# Shaping a minibinder for the nickel-responsive regulator

The starting design is an 89-residue minibinder, built from strands and a helix, with no reliably predicted way of sitting on its target, the nickel-responsive regulator of Edwardsiella ictaluri.

Target sequence: MQRVTLSLDDDLMAEIDAIIRAGNYQNRSEVIRDLARAGLQSMAQAPSPSACCVAALFYVYDHESRELSKRLTRTFHDHHDLSLASLHVHLDHGSCLEVSLLKGAGGEVTRFAERVIAERGVRHGKLVVVPGDEGVAPPHPHSHD

Starting binder: DDDDDDELRARLTLNEDGEYEDVDATVRRDRDDPDTLTVILGDVDDDRVIELTLYFLALIFFRDGERVRVRVIVNGRTRTYDFRVVRLQ

Predicted complex (target, then binder):
Amino acid sequence: MQRVTLSLDDDLMAEIDAIIRAGNYQNRSEVIRDLARAGLQSMAQAPSPSACCVAALFYVYDHESRELSKRLTRTFHDHHDLSLASLHVHLDHGSCLEVSLLKGAGGEVTRFAERVIAERGVRHGKLVVVPGDEGVAPPHPHSHD
Amino acid sequence: DDDDDDELRARLTLNEDGEYEDVDATVRRDRDDPDTLTVILGDVDDDRVIELTLYFLALIFFRDGERVRVRVIVNGRTRTYDFRVVRLQ
């Protein structure tokens, strides 16, 4: 076992202490280990850069921002080889929820998603990779008449 | 009032080999069966895109473990899909 010393912000430490007080943990080290393990697991869930993956990119943006809408449209057009389809859901107050269905090399899909999420005015961005079945067709429907 | 609380206007943009086509969509819970999601799509001829769209719509509208029936109306024809919503906690 190795020991390390960390300098953490007071606000972050207060959040960690609140987790302990909620009764789920015995000490700060236990909380920090679990958070680090979760973070490492999240990083290991990234798709292999060269393997083909299918993913959904979720985000919310202000549809009435003409400059943002133009930048997003151009970004998707410039990477049309990654996009299968996009569902644009109109929310209240001019906001739009977008679910973009992507397919391509994992590194390209990840970089594209990071570019979109980093756009100023994009909120709640998340990339969800279809687990375990890279390049696999989606669930089949049960058609009736 | 509350008739349209769960109704959303949406647009599905299809990418067919670098050519983009927009298809209007309306998404709502069925008025007569609240366990049914009704999706009205224009001309869509790619079953894979339909299935993925419906899968992710179900994740938006329903909770873990719910059985969901999706009625899709495409070109005046109705198709029914049955899903079970599963989310990791």

All structures and binding effects here are computed, and only experiments could confirm them. Each variant adds mutations to the template, meaning the best binder so far.

## The binder's first strand and its surroundings

What does R9T+L12S+L52I do to the starting design?

Prediction: The variant underperforms in silico. It puts small polar side chains at two sites in the binder's first strand and a β-branched one in its helix. Neither design docks convincingly, so contacts cannot explain the loss.

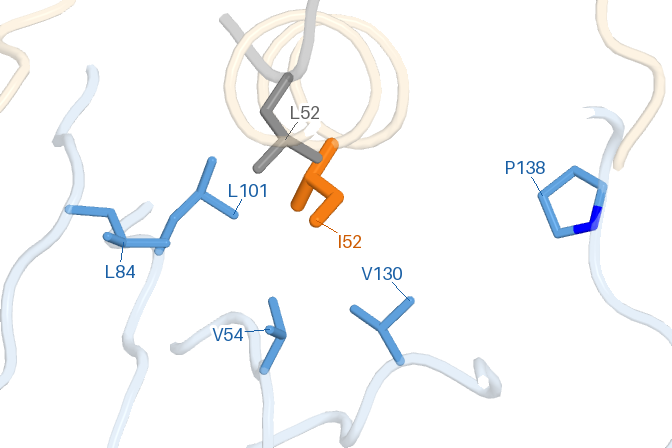
L52I near target Val54, Leu84, Leu101, Val130 and Pro138, with the old side chain gray, the new one orange and target residues blue. Only one of the repeated predictions is pictured each time, with dashes for its possible hydrogen bonds; a bond that most other predictions lack is treated as absent in the text.

How does A10L+V49F fare?

Prediction: This pair is expected to be harmful. It adds hydrophobic bulk to the first strand and the helix, but the binder's placement stays uncertain and the cause is unclear.

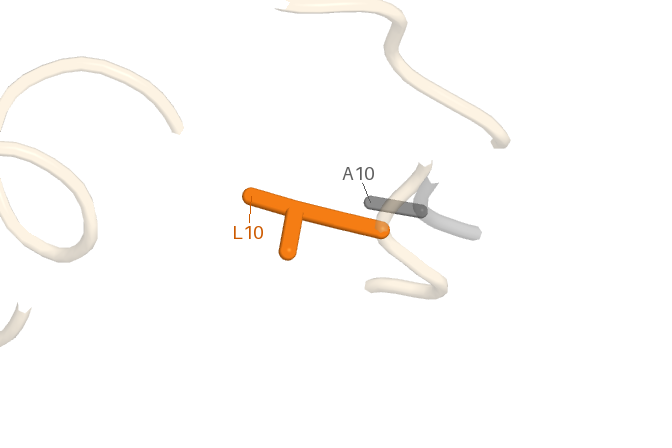
A10L, with the old binder overlaid on the new pose and no target residue near enough to draw.

What about A10L+R11P?

Prediction: It also underperforms in silico, again without a dependable pose. Proline lacks the backbone NH that strands use for pairing, so it may disturb the first strand, but its effect cannot be separated from the leucine's.

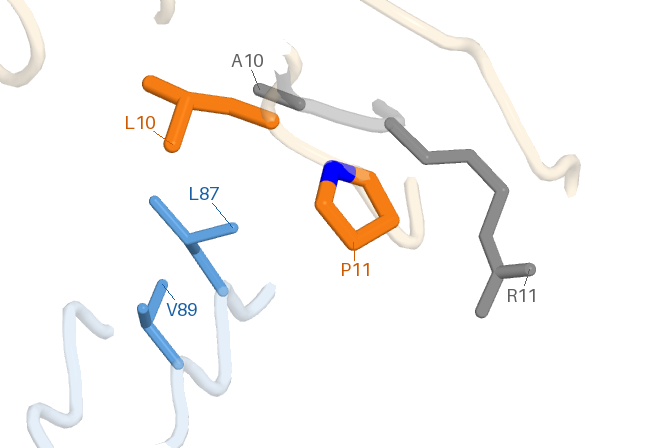
A10L+R11P near target Leu87 and Val89, with the old binder overlaid on the new pose.

What follows from T13W+Y20Q+T80L?

Prediction: Together these mutations, in the first, second and fifth strands, are predicted to be harmful. Two threonines become larger and more hydrophobic while a tyrosine gives way to an amide. No trustworthy interface emerges to show which matters.

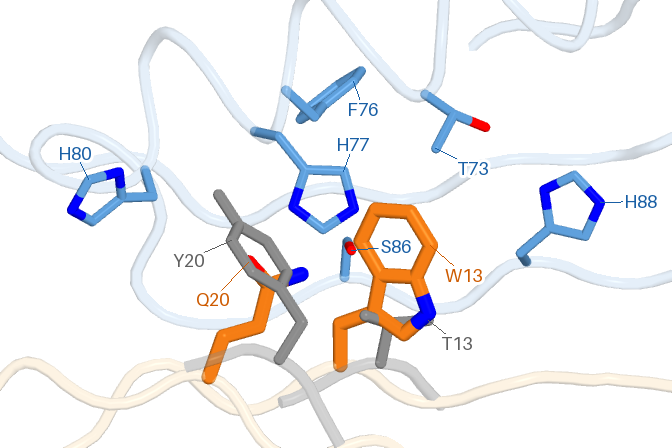
T13W+Y20Q with target Thr73, Phe76, His77, His80, Ser86 and His88.

Does G18T make a difference?

Prediction: It is computed to be harmless, performing about like the template, and is not kept. Threonine restricts a backbone more than glycine does, and this binder loop seems to tolerate that, though docking remains unresolved.

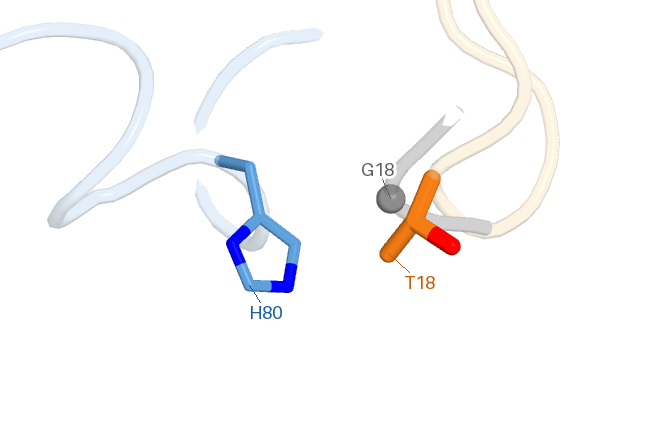
G18T beside target His80.

How does A10L+E51P+Y55L compare with the template?

Prediction: The variant underperforms in silico, with no settled contacts to interpret. Proline could disrupt the binder's helix, which also loses an aromatic ring. Every variant carrying A10L has fallen short, but none tests it alone.

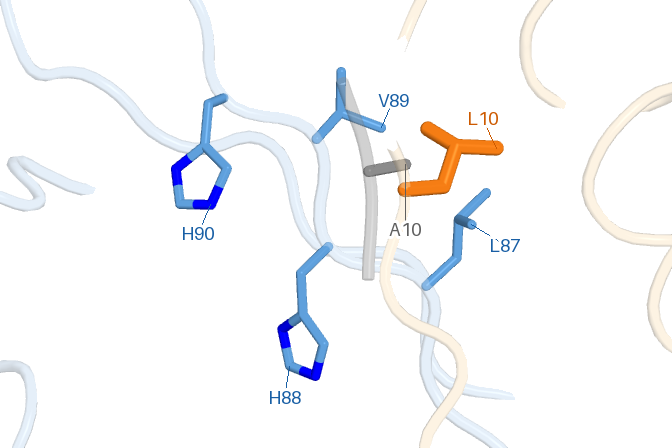
A10L alongside target Leu87, His88, Val89 and His90.

What does R11H do by itself?

Prediction: The mutation is predicted to be harmful, leaving the starting design as the template. A long, positively charged side chain in the first strand becomes a shorter, mostly neutral ring. Without a reliable pose, it is unclear whether reach or charge matters.

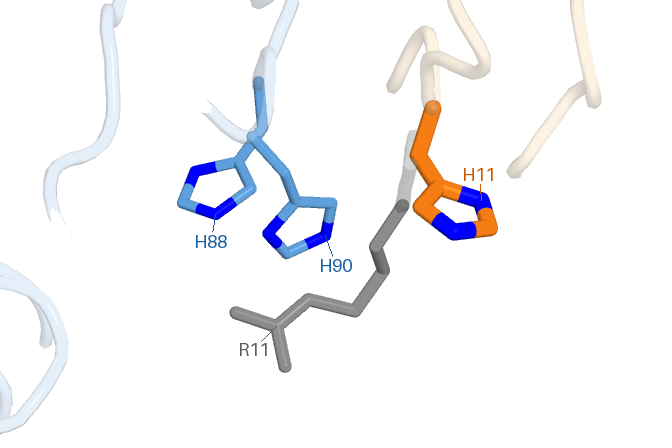
R11H near target His88 and His90.

## The binder's helix and sheet

What happens with R48Y+T53L+T80L?

Prediction: This variant outperforms the start in silico and becomes the template. The binder now has a defined pose. In its helix, Tyr48 rests against target Pro138 and Leu53 against target Leu87, while Leu80 in its fifth strand only grazes target Ser143.

An aromatic ring suits the nonpolar ring of proline, and leucine can meet another leucine without burying a hydroxyl as threonine would. The helix mutations therefore seem the likelier contributors, although no variant isolates them.

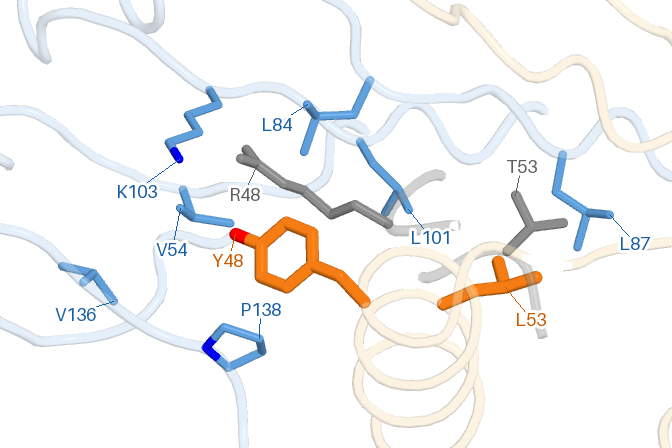
R48Y+T53L with target Val54, Leu84, Leu87, Leu101, Lys103, Val136 and Pro138.

How does the template respond to R11L+L12F+L57W?

Prediction: The variant underperforms by a wide margin in silico and is dropped. In the template, binder Arg11 lies against target His88 and shares a backbone hydrogen bond with it. Binder Leu12, in the first strand, and Leu57, in the helix, both press on target Leu87.

After mutation, the defined pose is gone. Two larger aromatics may overcrowd the space around target Leu87, and losing the arginine side chain could add to the cost.

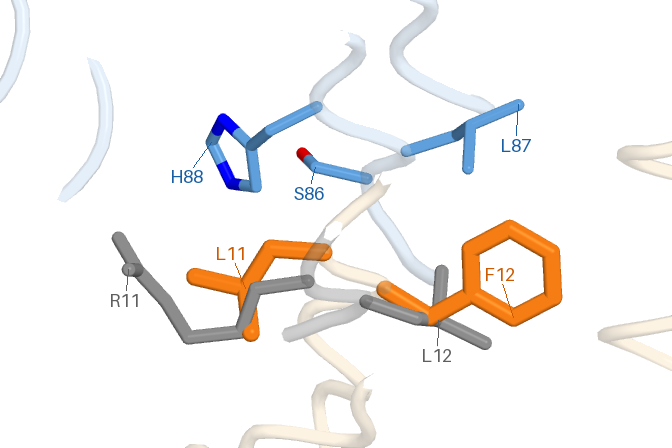
R11L+L12F near target Ser86, Leu87 and His88, with the old binder overlaid on the new pose.

What is the effect of V27L?

Prediction: It is predicted to be helpful and joins the template. Val27, in the binder's second strand, has no consistent contact with the target, whereas Leu27 reaches target Val89. This mutation stands alone, so the gain is its own. Leucine's extra carbon plausibly closes a gap between hydrophobic surfaces.

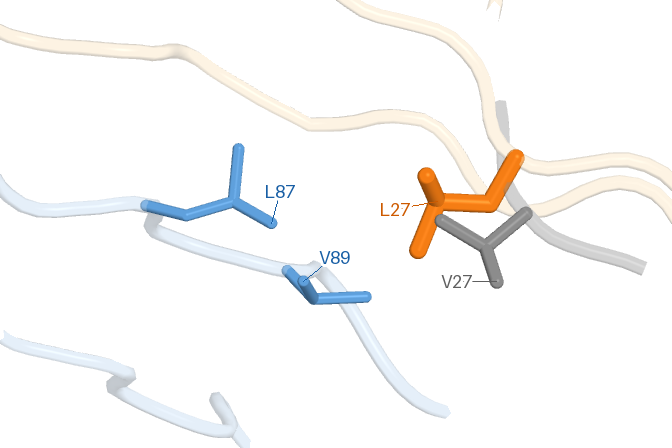
V27L beside target Leu87 and Val89.

## The binder's loops and the helix and strands they flank

Where does Y48D+E51D+L88N leave the design?

Prediction: It probably underperforms in silico, and the template stays. Binder Tyr48 and Glu51 both lean on target Pro138, but the shorter aspartates hold no stable contact. In a binder loop, the packing of Leu88 against target Pro131 gives way to a hydrogen bond from Asn88 to the backbone of target Val136.

Elsewhere, binder Asp64 picks up target Ala137 and Pro138, and binder Val86 meets target Gly135, while binder Leu52 loses target Leu101. The new contacts may not repay the lost nonpolar packing.

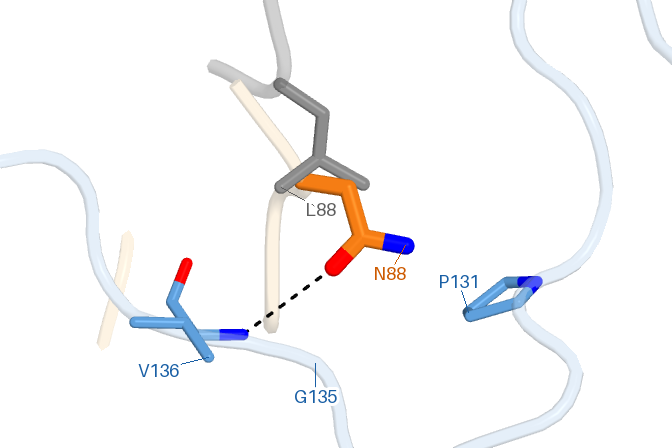
L88N with target Pro131, Gly135 and Val136.

What comes of G18H+Y20S+L27Y?

Prediction: The combination is expected to be very harmful and is discarded. In the template, binder Gly18 and Tyr20 only brush target His80, while binder Leu27 sits against target Val89. The variant can no longer be placed with confidence. Tyrosine may be too bulky or polar where leucine fits, although the other two mutations could also unsettle the binder's loop and second strand.

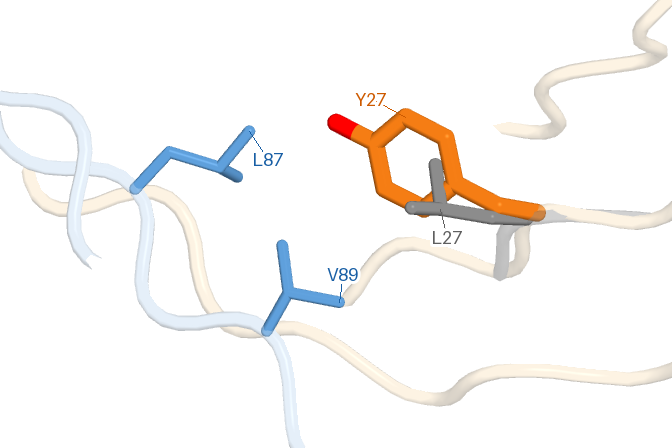
L27Y near target Leu87 and Val89, with the old binder overlaid on the new pose.

How does D17G+I60L+F83Y perform?

Prediction: It slightly outperforms the template in silico, and all three mutations carry forward. In the binder's fifth strand, Tyr83 settles against target Pro139, which Phe83 only skims. In its helix, Leu60 keeps the contact that Ile60 makes with target Phe58 but gives up target Leu97. Binder loop position 17 has no lasting contact either way. Closer ring packing might explain the small gain, but the credit cannot be assigned.

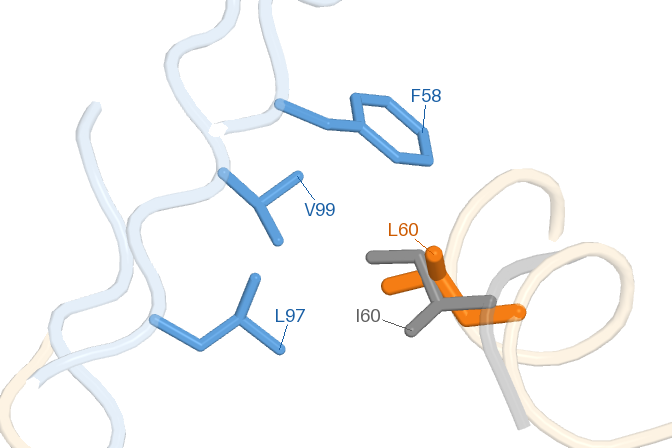
I60L with target Phe58, Leu97 and Val99.

What does D1S+D5A change?

Prediction: This pair is predicted to be helpful and is kept. Neither position, in the binder's acidic N-terminal loop, holds onto the target before or after, although binder Leu88 regains its contact with target Pro131. Thinning a run of negative charges may act indirectly, but local contacts do not explain the result.

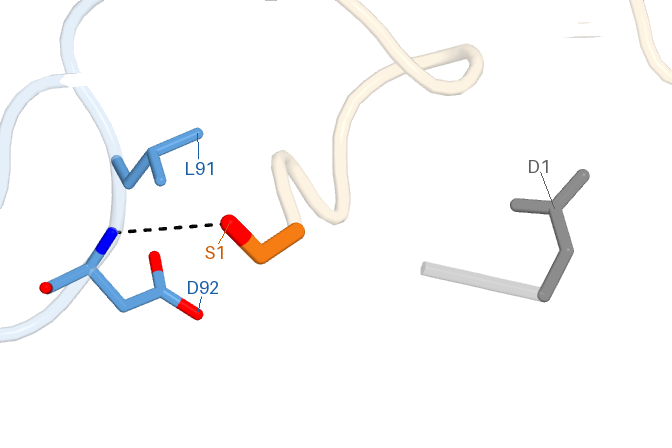
D1S near target Leu91 and Asp92, with the old binder overlaid on the new pose.

## The whole interface

The best design carries D1S+D5A+D17G+V27L+R48Y+T53L+I60L+T80L+F83Y. It far outperforms the start in silico, and its interface is modelled with moderate confidence.

Final binder: SDDDADELRARLTLNEGGEYEDVDATLRRDRDDPDTLTVILGDVDDDYVIELLLYFLALLFFRDGERVRVRVIVNGRTRLYDYRVVRLQ

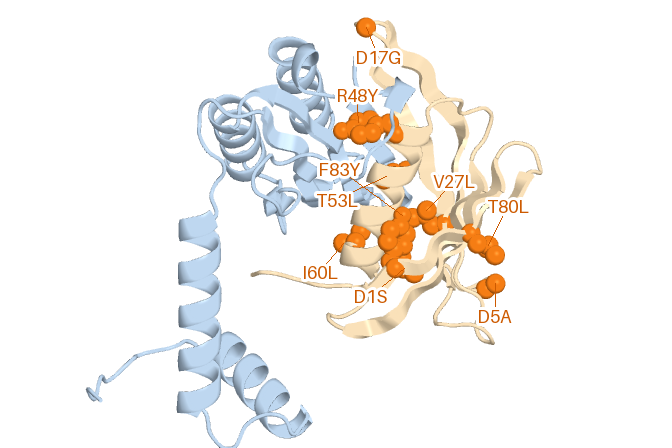
The final complex, with the target pale blue, the binder pale orange and side chains that differ from the start as orange spheres.

What does this target want from a binder?

The predictions favor a strand that pairs with the target's own. Binder Arg9, Arg11, Thr13 and Asn15 form backbone hydrogen bonds with target His90, His88, Ser86 and Leu84, respectively. Small polar side chains reinforce the pairing: binder Thr13 bonds to target His88, and binder Asn15 to the backbone of target His80 and Ser83.

Beside that strand, they favor aliphatic side chains of modest size. Binder Ala10, Leu12, Leu53 and Leu57 gather around target Leu87, while binder Leu8, Ala10 and Leu27 cover target Val89. The clearest preference is for leucine over valine at binder position 27.

Across the target's sheet, the model places the aromatic ring of binder Phe56 against target Ala55, Ala56, Phe58, Leu101, Val128 and Val130, though no variant tests that position. Binder Leu52 and Leu60 extend this hydrophobic patch. At the rim, binder Leu88 meets target Pro131 and binder Asp47 meets target His142. Binder Tyr48 and Tyr83 arrive in improved variants, but their proline contacts are not among those of the final model.

The predictions also favor a less acidic N-terminus. They count against histidine at binder position 11 and, on evidence from combined mutations only, against proline in the pairing strand or helix, large aromatics at binder positions 12, 27 and 57, and probably short polar replacements for the side chains that cover the target's prolines.